# Side-chain substitutions in a nanobody against a calcineurin-like phosphoesterase

The surface this nanobody covers is built mainly from two helical stretches and nearby loops, with nonpolar side chains lying among polar and charged ones. It belongs to the target, a calcineurin-like phosphoesterase from the Terrabacteria group.

Target sequence: MIKILFIGDVVGRLGRETLAHFVPLLQAEHEFDLIIANGENTTHGRGLSKKHYNELTQLGVDVITLGNHFDDRPELQTYIEEVRNLVRPLNLIDNYPGEGSIVFTTKKGIKIRITNILGQAFMKEIITSPYANLKMLNTKSEKMIHIVDYHAEATAEKMTIAWEFDGEVSAVLGTHTHVQTRDARILPNGTAYISDVGMTGSYNGIIGADRERVIERTWFDKKVPFTYRDKDTEAQFSAVILEINKDTFKTEKITPLYYLWRKDE

Starting nanobody: EVQLVESGGGVVQPGGSLRLSCAASGFTIGDYLMYWYRQAAGIERELIASIFGGDIINYVDSVKGRFTISRDNSENTMYLQMNSLRAEDTGLYYCATAVNVRGQVQKVWGQGTLVTVSS

Computed backbone of the complex, before any changes:
């Protein structure tokens, strides 16, 4: 059995600090073969700076996936070519540096593919077909354990991908909406699915952002930027544990994790 | 080159105290998640404490209230103060950290320092 921890959208400093608390303890308890985190909100809520990429890996994250904010930090174009464990969206219209799908080899020699895909419905980004890209990749690639971070807004779209690729990938894990869903399950042909893993960050924010700014923009027509609390002391940790058969590549168990943490305790 | 060197191990009676040190070179410990592990005979290494940023500290239940992890950034050194020692605390004590080598995360270990708790 291969055991994987997938941590949902890490948001800002409190998100990173929450990983520093939970990851050592969870790793000691479970002895994960692979720890993945969606890092696209890690730097002040938008994107992933090189400094914070290094910090996530230092906290024990083996592979980092991104999302629709992948290019909000211009430095990514350069440093992504220097590393092998950072996965930007596969289905881009431009020839962006780095890879949209990588193969990680565990200490036991087991190969795991990790792919990051942007959804299309209700998303601002111009992308190529998520379905066509995943189909092409899956057809042309060696069969192995395959984890898909499907970074998307629309729940129905996420479900269409999960059902269409049931038995063809090990997991379709939704990200982006920042709210963990209660629909974790194994599909009939062995693909794990959850509509959204959720976010790791401020418990008292709105999807990780300072609630005053979000309220001002939503209801009072203020053109103010979102801010992300550095001084919040209450955090949420959102993740899933996958237990996958190394011979069949099918997921046998998905366990959602949702923990609250008060920083000063 | 990242290196970790433990010291401070020794023989102590039950109820006694020891202070372990982990001297780091090749990096600044203040920027890293640092760990203490221990290994009893015939058992795999187990995490006992970790420290990040000076204020994010974890202990496993078996050492809570008896052990204190700390660091001194000016000396680039991490410490483990062990009080109320028990026979089951006997083992090799390692410090560790994770480093990123071209996108591959690797754990770096010290050589270990032996702690023996016996009457």
């Amino acid at each position: 059995m291969i055991k994987i921890l997938f941590i949902g959208d890490v948001v800002g400093r409190l998100g990173r600090e929450t990983l520093a608390h939970f990851v050592p303890l969870l790793q000691a308890e479970h002895e994960f073969d692979l720890i993945i985190a969606n890092g696209e909100n890690t730097t002040h809520g938008r994107g992933l700076s090189k400094k914070h990429y290094n910090e996530l890996t230092q906290l024990g994250v083996d592979v980092i996936t991104l999302g629709n904010h992948f290019d909000d930090r211009p430095e990514l174009q350069t440093y992504i070519e220097e590393v092998r464990n950072l996965v930007r969206p596969l289905n881009l219209i431009d020839n962006y540096p780095g890879e949209g799908s990588i193969v990680f080899t565990t200490k036991k020699g087991i190969k795991i593919r990790i792919t990051n895909i942007l959804g299309q419905a209700f998303m601002k980004e111009i992308i190529t077909s998520p379905y066509a890209n995943l189909k092409m990749l899956n057809t042309k690639s060696e069969k192995m354990i395959h984890i898909v971070d499907y970074h998307a807004e629309a729940t129905a779209e996420k479900m269409t991908i999960a059902w269409e690729f049931d038995g063809e990938v090990s997991a379709v894990l939704g990200t982006h909406t920042h709210v963990q869903t209660r629909d974790a399950r194994i599909l009939p042909n062995g693909t794990a699915y959850i509509s959204d893993v959720g976010m790791t960050g401020s418990y008292n924010g709105i999807i990780g952002a300072d609630r005053e700014r979000v309220i001002e923009r939503t209801w009072f027509d203020k053109k103010v930027p979102f801010t992300y609390r550095d001084k919040d002391t209450e955090a949420q940790f959102s993740a899933v544990i996958l237990e996958i058969n190394k011979d069949t590549f099918k997921t046998e168990k998905i366990t959602p994790l949702y923990y609250l943490w008060r920083k000063d305790e | 080159e990242v290196q970790l060197v433990e010291s401070g191990g020794g023989v102590v009676q039950p109820g006694g105290s020891l202070r372990l040190s982990c001297a780091a070179s090749g990096f600044t410990i203040g920027d890293y998640l640092m760990y203490w592990y221990r290994q009893a005979a015939g058992i795999e290494r187990e995490l006992i404490a970790s420290i990040f940023g000076g204020d994010i500290i974890n202990y496993v239940d078996s050492v809570k209230g008896r052990f204190t992890i700390s660091r001194d950034n000016s000396e680039n050194t991490m410490y483990l103060q062990m009080n109320s020692l028990r026979a089951e605390d006997t083992g090799l004590y390692y410090c560790a950290t994770a480093v990123n080598v071209r996108g591959q995360v690797q754990k770096v270990w010290g050589q270990g320092t032996l702690v023996t708790v016996s009457s």

Every structure and change in binding described here is a prediction, not a measurement. Residues are numbered sequentially along each chain, without an antibody scheme. Each candidate is made from the reference, the best design so far, and compared with it.

1. The substitution I56K, in the binder's CDR2 loop, is predicted to impair binding. The isoleucine rests against target A20, H21, W261 and K263, whereas the lysine candidate has no reliably modelled position on the target. A positive charge probably suits this partly nonpolar spot poorly, especially beside a target lysine. The starting design remains the reference.

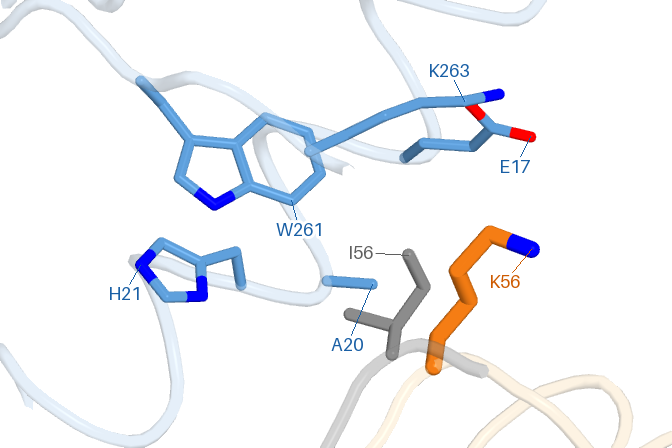
I56K near target A20, H21, W261 and K263, with the old side chain in gray, the new one in orange and target residues in blue. Each close-up shows one of several predicted models, with close polar atoms joined by dashes; the description keeps to bonds found in a majority of the models.

2. With F52Y, also in CDR2, predicted affinity rises sharply. The tyrosine keeps the phenylalanine's contacts with target A20, E55 and L59 and adds a hydrogen bond to E55, while binder A98 loses contact with target Q58. The likely source of the gain is the added hydroxyl, which can reach an acidic partner without sacrificing the ring's packing. This candidate becomes the reference.

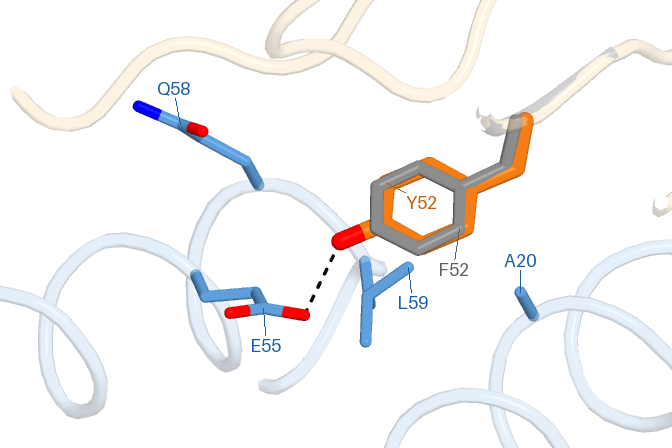
F52Y with target A20, E55, Q58 and L59.

3. L33V, in CDR1, is expected to hurt binding badly. The leucine lies against target P24 and L59, and with valine the complex cannot be modelled with confidence. Valine is also nonpolar, but it is shorter and branches closer to the backbone, so reach and shape appear to matter here. The binder keeps L33.

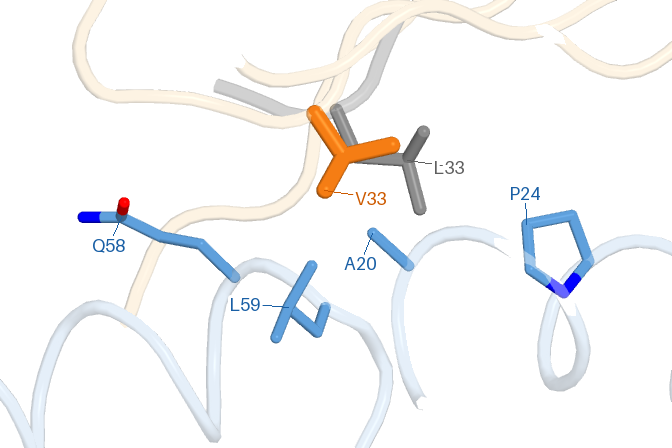
L33V beside target A20, P24, Q58 and L59.

4. Together, L33G and Y52F are predicted to destabilize the complex greatly. Glycine removes the side chain that meets target P24 and L59, and phenylalanine removes the hydroxyl available to target E55. No dependable binding arrangement emerges. Earlier candidates make both substitutions suspect, but their shares cannot be separated, and neither is kept.

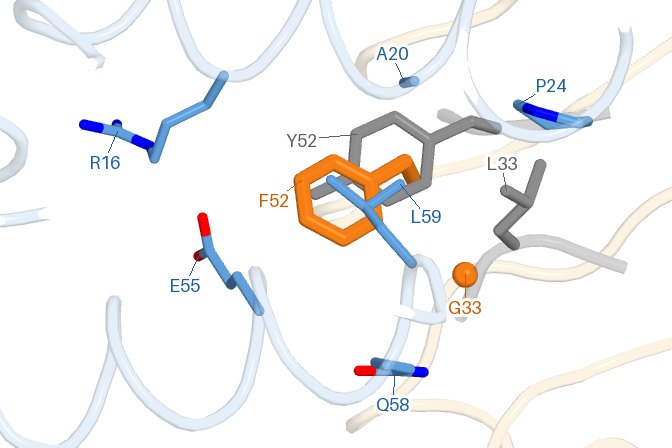
L33G and Y52F with target R16, A20, P24, E55, Q58 and L59.

5. The modelled interface improves with Y32R in CDR1. Arginine lies against target Q58, as the tyrosine does, and the differences appear elsewhere. The backbone of binder L33 gains a hydrogen bond to Q58, as does binder T97, and binder A98 regains its contact there. Binder I56 loses touch with target K263. Arginine may let the loops settle better around the target glutamine, though its own contact does not show why. Y32R is carried forward.

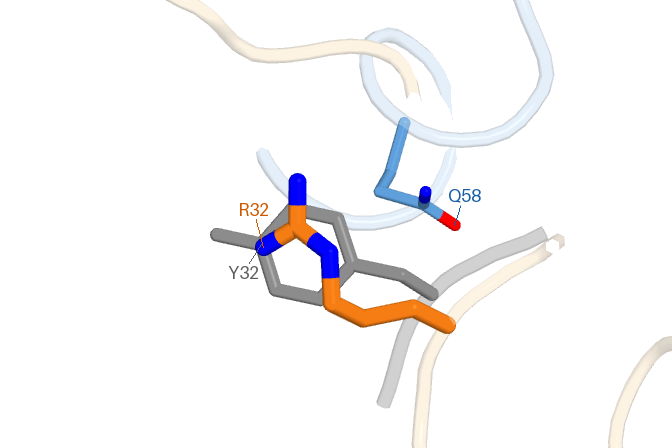
Y32R next to target Q58.

6. Predicted affinity falls steeply with T97Q in CDR3. The threonine forms a hydrogen bond with target Q58, while the glutamine candidate's placement is too uncertain for contacts to be read. Glutamine can also form hydrogen bonds, so the trouble may be its greater length in a space that fits a compact residue. The reference retains T97.

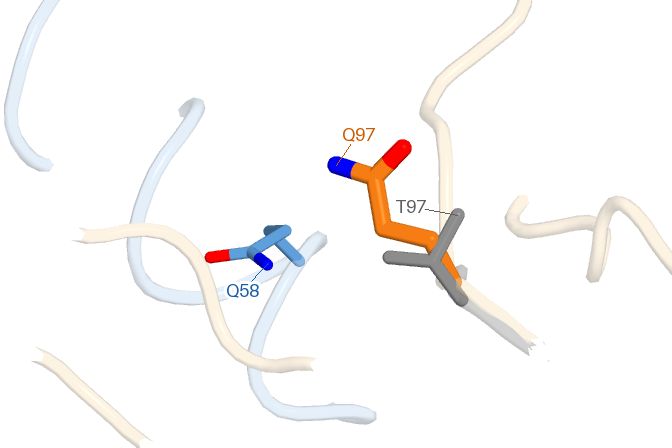
T97Q alongside target Q58.

7. V101I, further along CDR3, leaves predicted binding essentially unchanged. Neither valine nor isoleucine makes a lasting contact with the target, so the extra carbon presumably has nothing to bury itself against. The reference stays as it is.

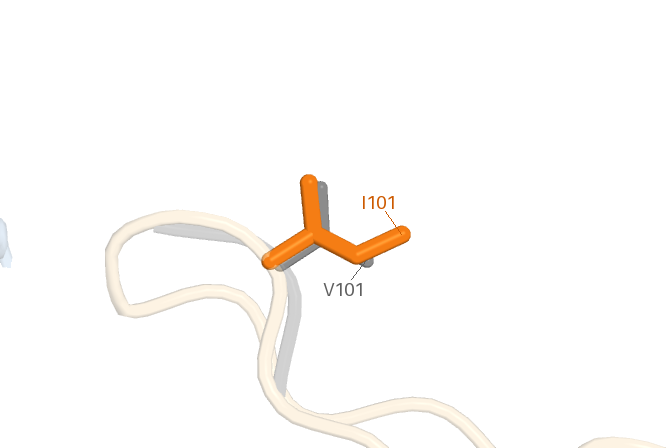
V101I, with no target residue near enough to be drawn.

8. With Y35W in CDR1, the modelled interface deteriorates severely. The tyrosine sits against target P24, a common pairing of an aromatic ring with proline. Tryptophan preserves the aromatic character but yields no trustworthy model of the complex, which suggests that its larger double ring does not fit. The binder keeps Y35.

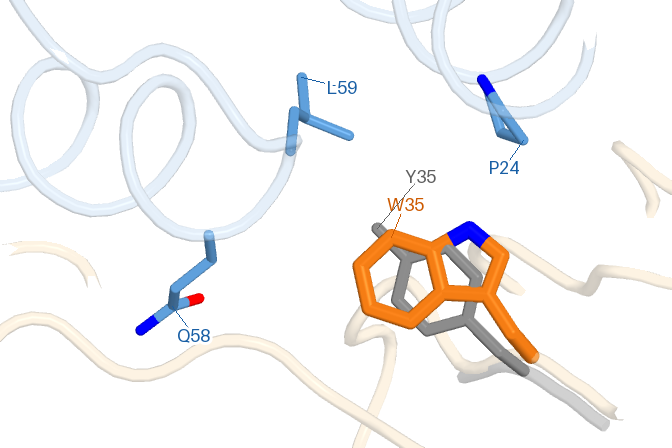
Y35W near target P24, Q58 and L59.

9. The CDR3 pair R102Q and Q104L is expected to help binding. Binder R102 only grazes target E82, V83 and R84, whereas Q102 forms a backbone-to-backbone hydrogen bond with R84. Removing a positive charge near that target arginine may let the loop approach. Binder position 104 has no persistent contact before or after, but neither substitution is tested alone, so the credit belongs to the pair. Both enter the reference, even though the hydrogen bonds from binder L33 and T97 to target Q58 are lost.

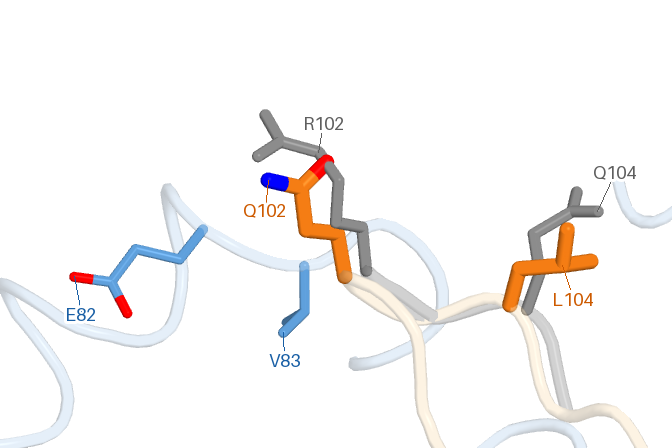
R102Q and Q104L with target E82 and V83.

10. L33D is predicted to impair binding severely. In place of the leucine's contacts with target P24 and L59, there is no convincing bound arrangement. Aspartate is short and charged, and stripping water from it against a nonpolar patch would be costly. Taken with the valine result, this suggests a need for both leucine's shape and its hydrophobicity. The substitution is dropped.

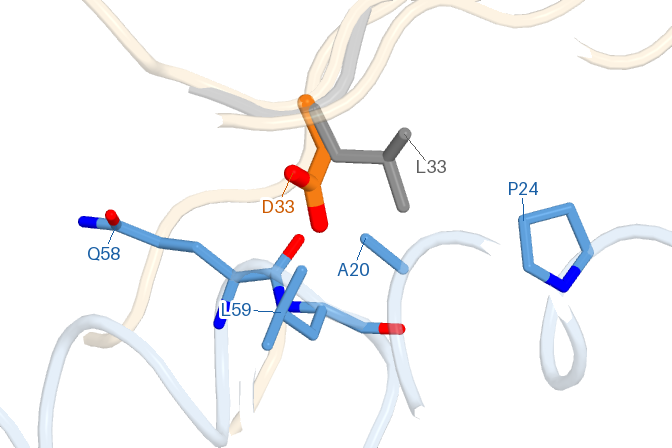
L33D laid onto the reference's pose, with target A20, P24, Q58 and L59.

11. When Q102R and V105T are combined in CDR3, predicted affinity falls a long way. The restored arginine loses the backbone hydrogen bond to target R84 and only brushes that residue. Binder V105 packs against target T57, whereas the similarly sized but polar threonine merely skims target T57, V61 and N85. Either loss could contribute. The hydrogen bonds from binder L33 and T97 to target Q58 return without rescuing the candidate, and the reference is unchanged.

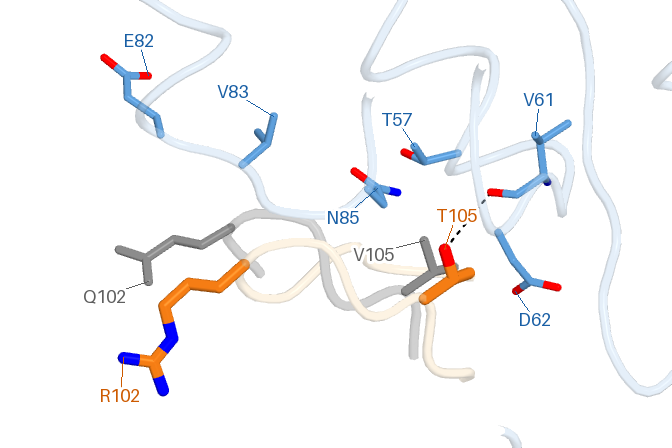
Q102R and V105T among target T57, V61, D62, E82, V83 and N85.

12. R32Y, a return to the starting residue in CDR1, is predicted to destabilize the complex. Both side chains lie against target Q58, and the tyrosine even adds a hydrogen bond to it, so the contacts do not explain the result. The outcome does agree with candidate 5, giving arginine the advantage in two different backgrounds. The binder retains R32.

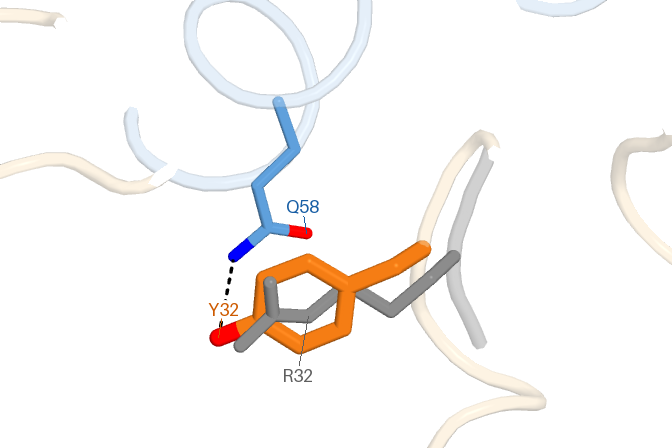
R32Y beside target Q58.

13. I56M, in CDR2, is expected to hurt binding greatly. In the reference, the isoleucine nestles against target E17, A20, H21 and W261, while the methionine candidate cannot be placed with any certainty. Methionine is uncharged, so charge alone cannot account for the results at this position. It shares a long, flexible, unbranched shape with lysine, which hints that the site prefers a compact, branched side chain. The reference keeps I56.

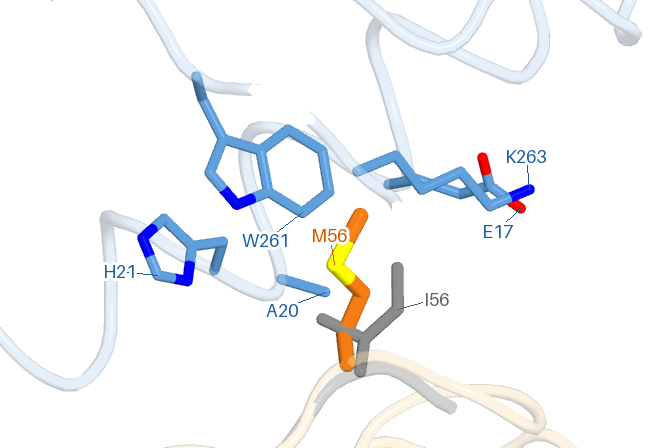
I56M laid onto the reference's pose, with target E17, A20, H21, W261 and K263.

14. A98N, in CDR3, is predicted to improve binding. Asparagine preserves the alanine's contact with target Q58 and adds a hydrogen bond to that residue's backbone. The hydrogen bonds from binder L33 and T97 to Q58 also return. A small polar side chain plausibly completes a network around the target glutamine, here with the contacts of binder Q102 and V105 intact. This candidate becomes the reference.

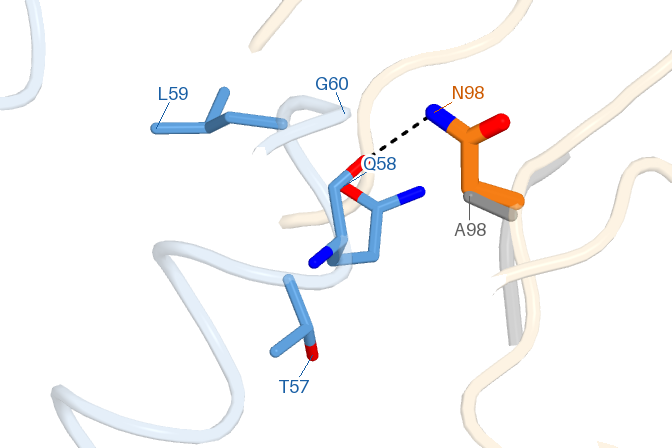
A98N with target T57, Q58, L59 and G60.

Candidate 14 is the best design overall. It carries Y32R, F52Y, A98N, R102Q and Q104L, its interface is modelled with confidence, and its predicted binding is far better than that of the starting nanobody.

Final sequence: EVQLVESGGGVVQPGGSLRLSCAASGFTIGDRLMYWYRQAAGIERELIASIYGGDIINYVDSVKGRFTISRDNSENTMYLQMNSLRAEDTGLYYCATNVNVQGLVQKVWGQGTLVTVSS

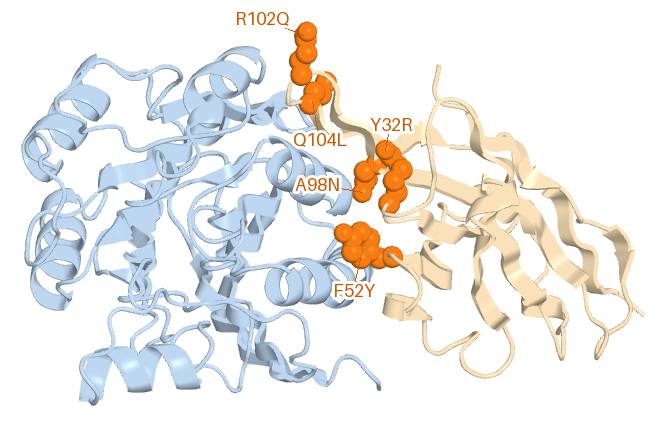
The final complex, with the target in pale blue, the binder in pale orange and the side chains that differ from the start as orange spheres.

Against this target, the predictions favor a binder that covers the nonpolar patch of target A20, P24 and L59 with closely fitting side chains. That means leucine at binder position 33, tyrosine at 35, isoleucine at 56, and at 52 a tyrosine that both packs and forms a hydrogen bond with target E55. Binder L47, S50 and N58 also contact this region, although no substitution tests them.

Around target Q58, the predictions favor arginine at binder position 32 and small hydrogen-bonding residues, threonine and asparagine, at 97 and 98. Further along CDR3, binder Q102 and G103 bond through their backbones to target R84 and N85, while binder N100 and V105 meet target T57. The support for Q102, L104 and V105 comes only from paired substitutions, and N100 and G103 are never varied.

The changes to avoid in the binder, by these predictions, are a shorter or charged residue at 33, extra bulk at 35 or 97, a long flexible chain at 56, and arginine at 102 combined with threonine at 105. The favored design keeps its nonpolar packing intact and adds polar groups where a target partner is already within reach.